Q: The target is a CheY-like receiver from Vibrio: MLAVFFYTERTVDNTKEQLIGLQKDILASANTMLMMRRHEKDFIARVDTKYLERMEDEYLSILSQIGQINIGVATSGIEIDYDGQTALSRVDDYTQRFFKLSELVLLIHGDNQQEGLIEHFKNKALAFERALIDADSRSMDLSHYRQKISCTSSSQPSTQKSYQESNVICLS

The starting nanobody, numbered sequentially along its chain, is: QVQLQESGGGLVQAGGSLRLSCAVSGIIFSRYVMYWYRQAPGKQRELVAIILRLGRTIYADSAKGRFTISRDNTKNTVYLQMDNLKPEDTAVYYCNARRGDNEYWGQGTQVTVSS

A model of the two together, with the target as the first chain:
Amino acid sequence: MLAVFFYTERTVDNTKEQLIGLQKDILASANTMLMMRRHEKDFIARVDTKYLERMEDEYLSILSQIGQINIGVATSGIEIDYDGQTALSRVDDYTQRFFKLSELVLLIHGDNQQEGLIEHFKNKALAFERALIDADSRSMDLSHYRQKISCTSSSQPSTQKSYQESNVICLS
Amino acid sequence: QVQLQESGGGLVQAGGSLRLSCAVSGIIFSRYVMYWYRQAPGKQRELVAIILRLGRTIYADSAKGRFTISRDNTKNTVYLQMDNLKPEDTAVYYCNARRGDNEYWGQGTQVTVSS
């Protein structure tokens, strides 16, 4: 009788300790997933390759945490509603999609060391605009085009009407 | 002392291939993300490829389908296999290692692709 009580009490205490450990590991994995989503948002917002490192750190962490949960579930002797294989699959899919997305993000925005497509197109547009201004200046041996250039550099918008009447367009 | 030493550059005909190597010492190589950059004269430095610690790769558009980055943690070396080379690939190629705020650059190796 007493030996059965002491054995039963020790078994219950061991099971409680295992469940507390599992709950802690599950909570840690949820926090790691939140951090992965934070690093994704930070990478998109700031376009710094350090967030690729941080994502890889979180990936390693969550793989370890899922592994510990799977071991704890298998060794607890208690049926627990946790699908570690699906969790692993979803984490792998998420991280593969993120790193594929990162190629596009780096192409569009560049990084600390390179010009991206947005800055490249801005520079092309500025160069084209300068070429148009230079062409207008070379073709403006006529007085009305020279007045047009002066108008854009010093005029207020409220005076535009008088220039239209003189066959001169003030670009403002 | 941290050292990154590139090698394998040179002169090659268009359509040819080169394999660049970057030997790394003075750090725990497996803990670093490795990068290849290139810079042509008078141009901004350009990302070519990234290889993460677990082997995931990220390529610039100009490198996709022609270049392959790889790493060998037992040799502390990162590689760039460059196939179907074009004259516009002519540049100095640099390896770069990053871990958090730590960043190290190699001295570069010249790649020249003749038409």

All structures and binding outcomes here are computed estimates, and none has been measured.

In the first round, is there any binding benefit from R56->Y?

A: Yes, a predicted benefit. In the binder's CDR2, R56 packs only against the target's F99, whereas tyrosine also reaches T95 and Q96. A broad ring probably covers this helical surface better than a flexible, charged chain. The variant becomes the current lead.

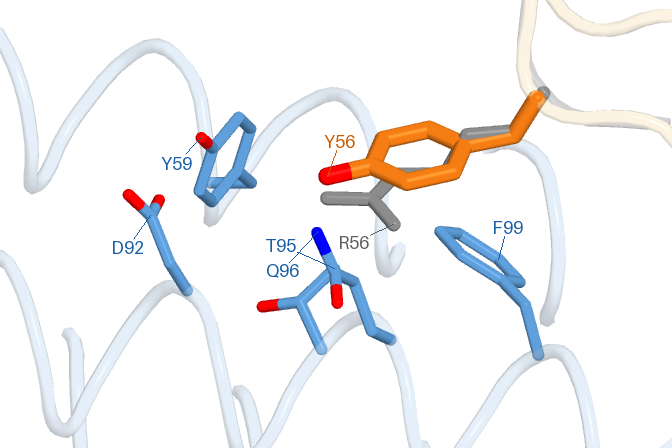
R56->Y beside target Y59, T95, Q96 and F99, with the old side chain gray, the new one orange and target residues blue. The close-ups each come from a single predicted structure, whose polar contacts are dashed; the description keeps to bonds found in a majority of the models.

Q: Label L52->Y as a gain, a loss or neutral for binding.

A: A large predicted loss. The binder's L52, in CDR2, rests against target E56 and F99. With tyrosine, no reliable binding arrangement emerges, perhaps because the ring is too big for that space.

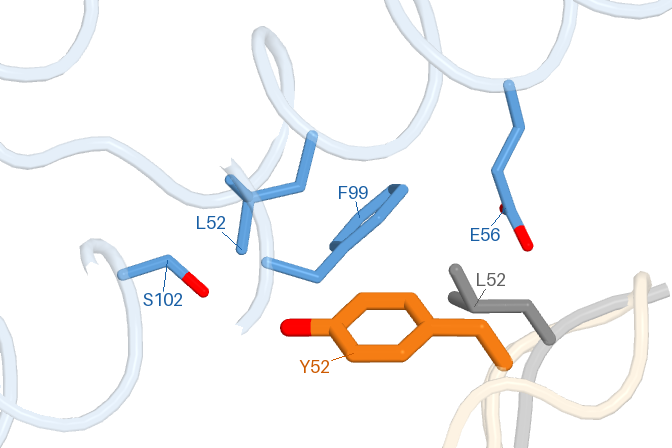
L52->Y near target L52, E56, F99 and S102.

Q: Does T57->K together with R98->Y damage binding?

A: It does; predicted binding suffers badly, and the complex cannot be placed with confidence. In the lead, CDR2's T57 only grazes target E103, while CDR3's R98 hydrogen-bonds to target T49. Losing that bond may matter, but this round cannot separate the mutations.

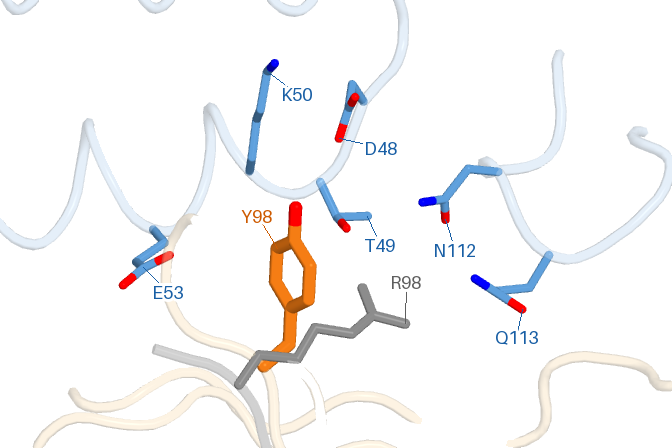
R98->Y near target T49, K50, E53 and Q113.

Q: Any benefit from pairing Y35->W with G100->D?

A: Yes, binding is expected to improve. In CDR1, tryptophan keeps the tyrosine's packing on target T49 but gives up its hydrogen bond. In CDR3, aspartate keeps the glycine's backbone hydrogen bond to target E53, though it brings like charges together. Elsewhere, binder D101 gains a salt bridge with target K50, and binder Y56 reaches target Y59. These additions may outweigh the costs, but neither mutation can be credited alone. Both enter the current lead.

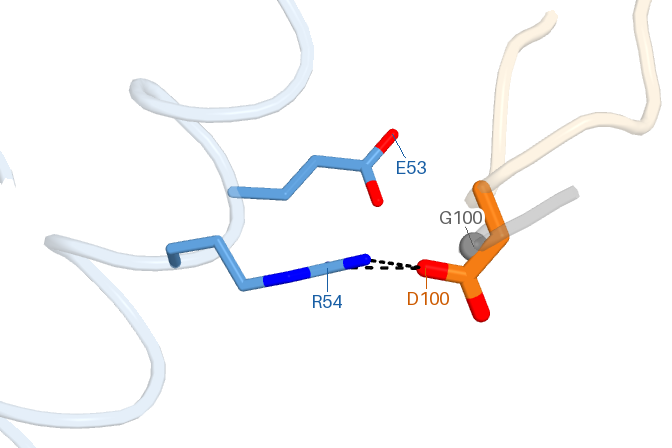
G100->D near target E53 and R54.

Q: Is R53->H with D100->L a gain, a loss or neutral?

A: A heavy loss in the prediction, leaving no dependable pose. The binder's R53, in CDR2, forms salt bridges with target E56 and D57 and hydrogen-bonds to the backbone of target E53. Histidine, shorter and mostly uncharged, seems a poor substitute on this acidic patch. Leucine removes D100's charge beside target E53, but its own effect is unknown.

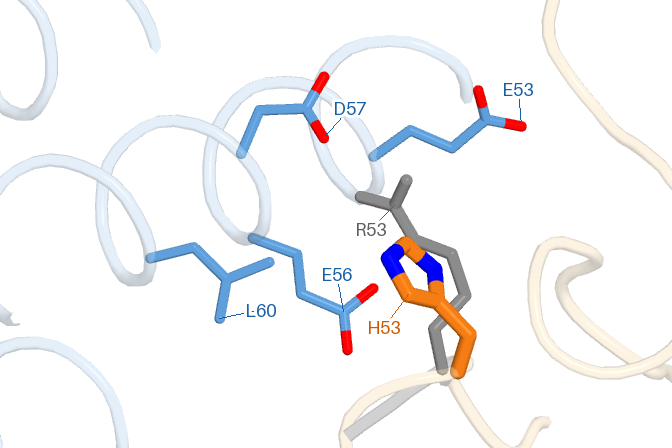
R53->H, overlaid on the earlier pose, near target E53, E56, D57 and L60.

Q: Assess whether L54->F harms binding.

A: It does, severely, according to the model. The binder's L54, in CDR2, packs against target E56, Y59 and L60, and its backbone hydrogen-bonds to that E56. Phenylalanine is also hydrophobic, yet yields no trustworthy complex, suggesting that size and shape matter here.

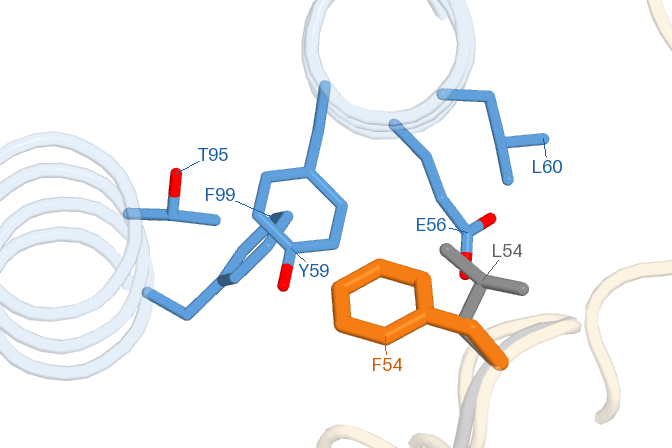
L54->F, overlaid on the earlier pose, near target E56, Y59, L60 and F99.

Q: Does R98->Y alone offer any benefit?

A: None. It's a major predicted liability, with no convincing pose. The binder loses the arginine that hydrogen-bonds to target T49, and a rigid ring may fit poorly in its place. This mutation could account for the earlier result with T57->K, whose own effect remains open.

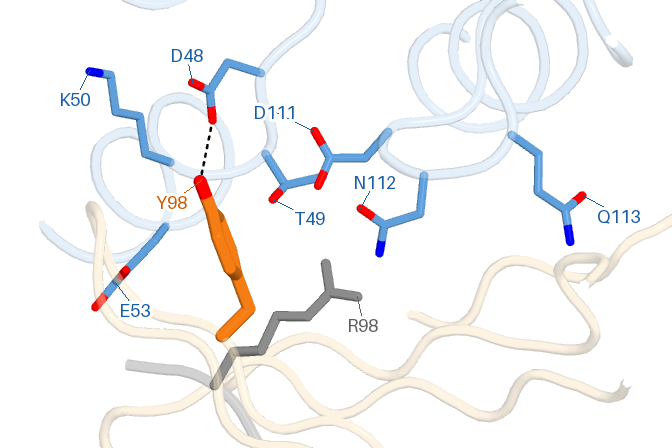
R98->Y near target T49, E53, D111 and Q113.

Q: How would you label G55->I?

A: A steep computed loss, with the binder's placement uncertain. G55, in CDR2, hardly meets target E56, so contacts don't explain it. The loop may need backbone angles that glycine allows and branched isoleucine resists.

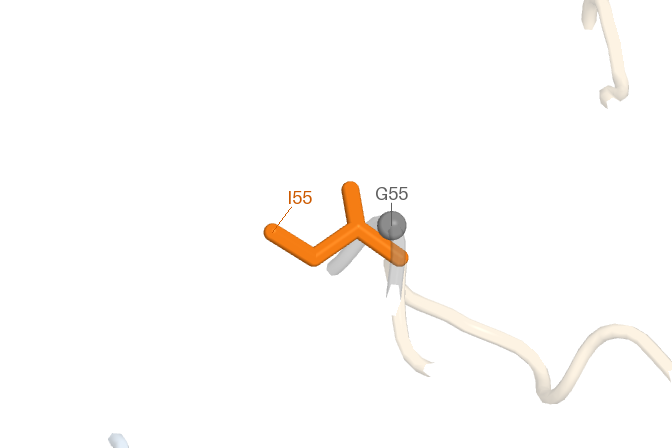
G55->I, with no target residue close enough to be drawn.

Q: Is Y56->F damaging?

A: It isn't; predicted binding improves. Phenylalanine keeps the tyrosine's packing on target Y59, T95, Q96 and F99 and adds target E56. The binder's L52 also gains contact with the target's L52. The hydroxyl appears dispensable, and the plain ring may settle more snugly. This becomes the current lead.

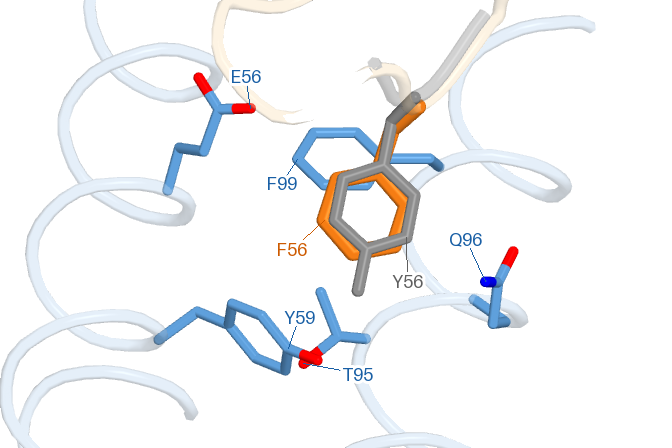
Y56->F among target E56, Y59, T95, Q96 and F99.

Q: Is anything gained from V33->F plus R98->S?

A: No, the pair is a serious predicted liability and gives no credible pose. CDR1's V33 packs on target E53, where phenylalanine may crowd the interface. In this lead, binder R98 only skims target T49, E53, D111 and Q113, though serine could leave a gap. Either mutation, or both, may be responsible.

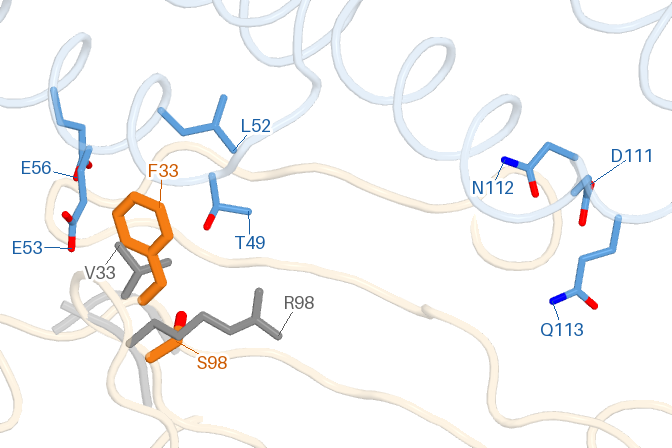
V33->F and R98->S near target T49, E53, D111 and Q113.

Q: Gain, loss or neutral for I58->N?

A: A large modelled loss. CDR2's I58 nestles against target L52, F99, S102 and E103. With asparagine the pose becomes unreliable, plausibly because a polar amide cannot replace hydrophobic packing against leucine and phenylalanine.

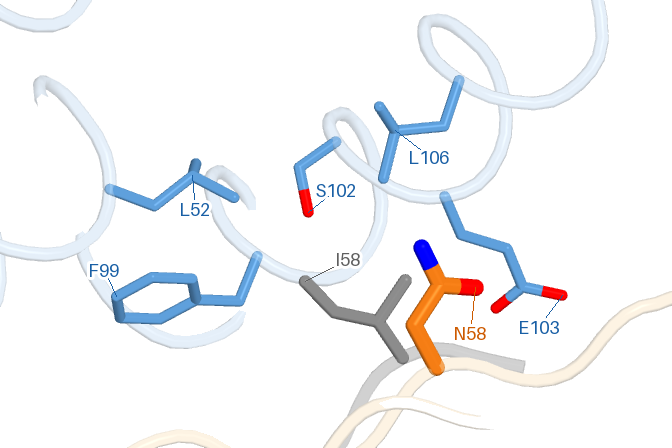
I58->N near target L52, F99, S102 and E103.

Q: Does I58->P hurt binding?

A: Yes, predicted binding falls sharply, again without a clear pose. Proline is nonpolar, but probably cannot fill isoleucine's space against target L52 and F99. It may also distort the backbone next to binder Y59, which hydrogen-bonds to target E103.

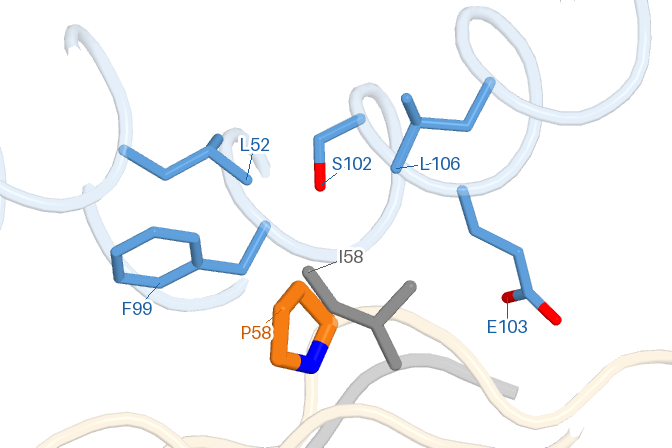
I58->P near target L52, F99, S102 and E103.

Q: Any benefit from F56->L with Y59->N?

A: None. Expected binding is far worse. Leucine at binder position 56 keeps only target F99, losing E56, Y59, T95 and Q96. Asparagine at CDR2 position 59 preserves the backbone hydrogen bond to target E103. The lost ring packing is the likelier cause, though the pairing leaves that unproven.

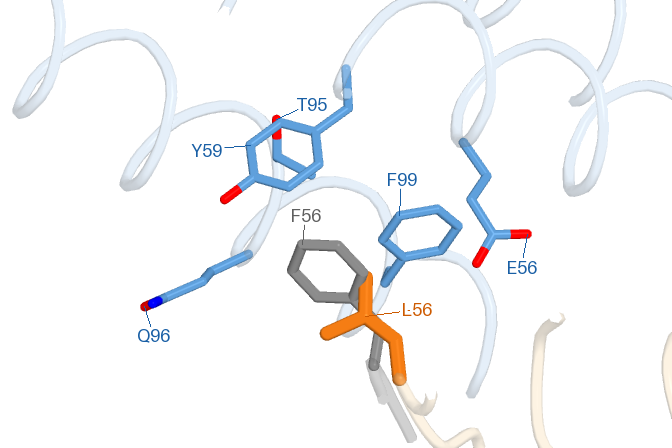
F56->L near target E56, Y59, T95, Q96 and F99.

Q: Which label fits R99->F?

A: Neutral, with about the same predicted binding. Both side chains at this CDR3 position merely brush target E53, and nearby contacts shuffle a little. The position seems to contribute little, and the current lead keeps arginine.

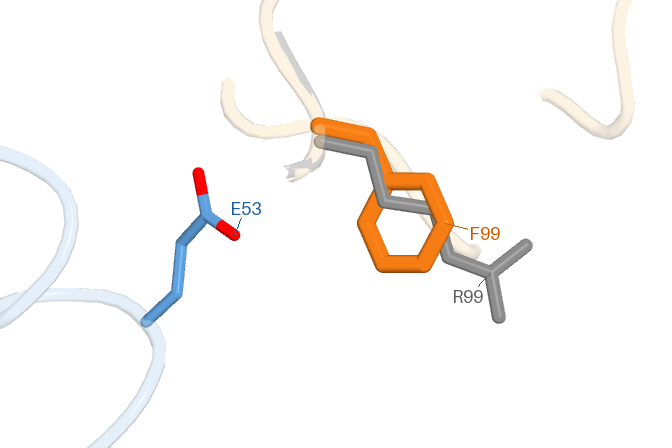
R99->F near target E53.

Q: Assess whether L52->D impairs binding.

A: It does; computed binding drops steeply and no pose is well supported. The binder's leucine packs on target L52, E56 and F99. Aspartate would put a negative charge beside a glutamate and two hydrophobic residues. Together with the tyrosine result, this suggests a need for a medium-sized nonpolar side chain.

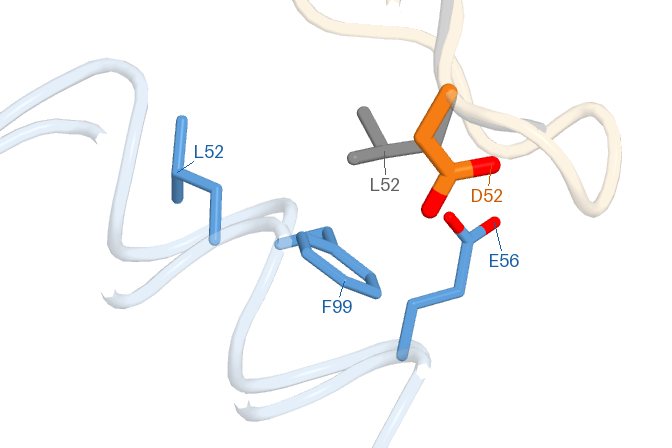
L52->D, overlaid on the earlier pose, near target L52, E56 and F99.

Q: Does F56->V bring any benefit?

A: None. It's a large predicted liability. Like leucine, valine retains only target F99 from the ring's contacts. Binder L52 and I58 also lose their packing on target L52. Hydrophobicity alone seems insufficient: arginine, leucine and valine all lack the coverage of the aromatic rings.

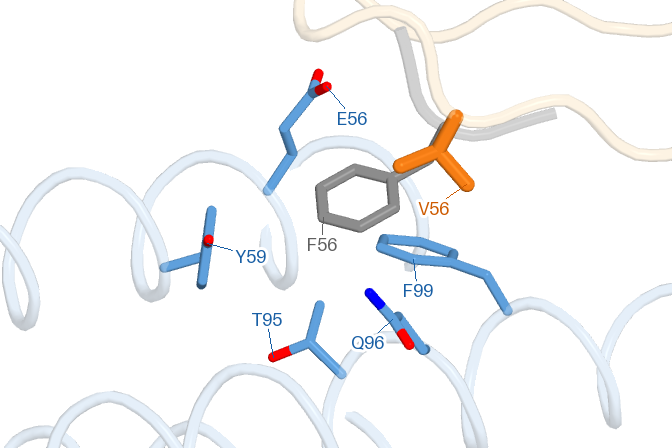
F56->V near target E56, Y59, T95, Q96 and F99.

Q: Which design comes out best overall?

A: The one carrying Y35->W, R56->F and G100->D. It has a confidently modelled interface and far better predicted binding than the start: QVQLQESGGGLVQAGGSLRLSCAVSGIIFSRYVMWWYRQAPGKQRELVAIILRLGFTIYADSAKGRFTISRDNTKNTVYLQMDNLKPEDTAVYYCNARRDDNEYWGQGTQVTVSS

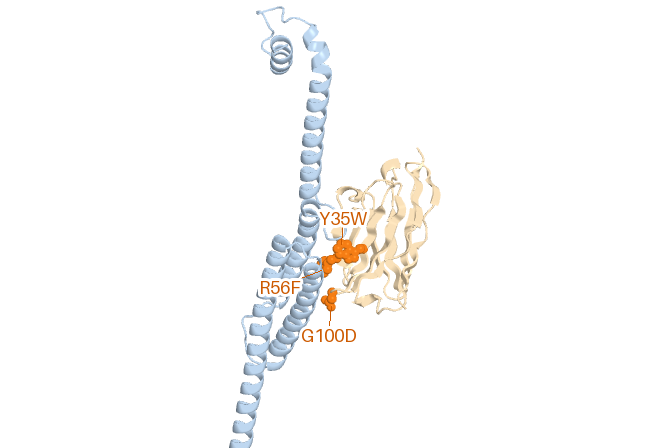
The whole final complex, with the target pale blue, the binder pale orange and side chains that differ from the start as orange spheres.

Q: What does this target want from a binder?

A: The predictions favor a closely fitted CDR2. Binder position 56 does best with an aromatic ring, phenylalanine ahead of tyrosine, spanning target Y59, T95, Q96 and F99. Around it, they favor medium aliphatic side chains at binder L52, L54 and I58, glycine at 55, and an arginine at 53 facing target E56 and D57, though that arginine was never changed alone.

Outside CDR2, binder W35 and D100 are favored as a pair, R98 is best kept, and position 99 tolerates phenylalanine. The framework adds contacts that no round tests, including binder Y37 with target D111 and binder K64 with target E103.

The predictions argue against rings at binder 52, 54 or 98, a negative charge at 52, a bulky branch at 55, smaller aliphatic residues at 56, and asparagine or proline at 58.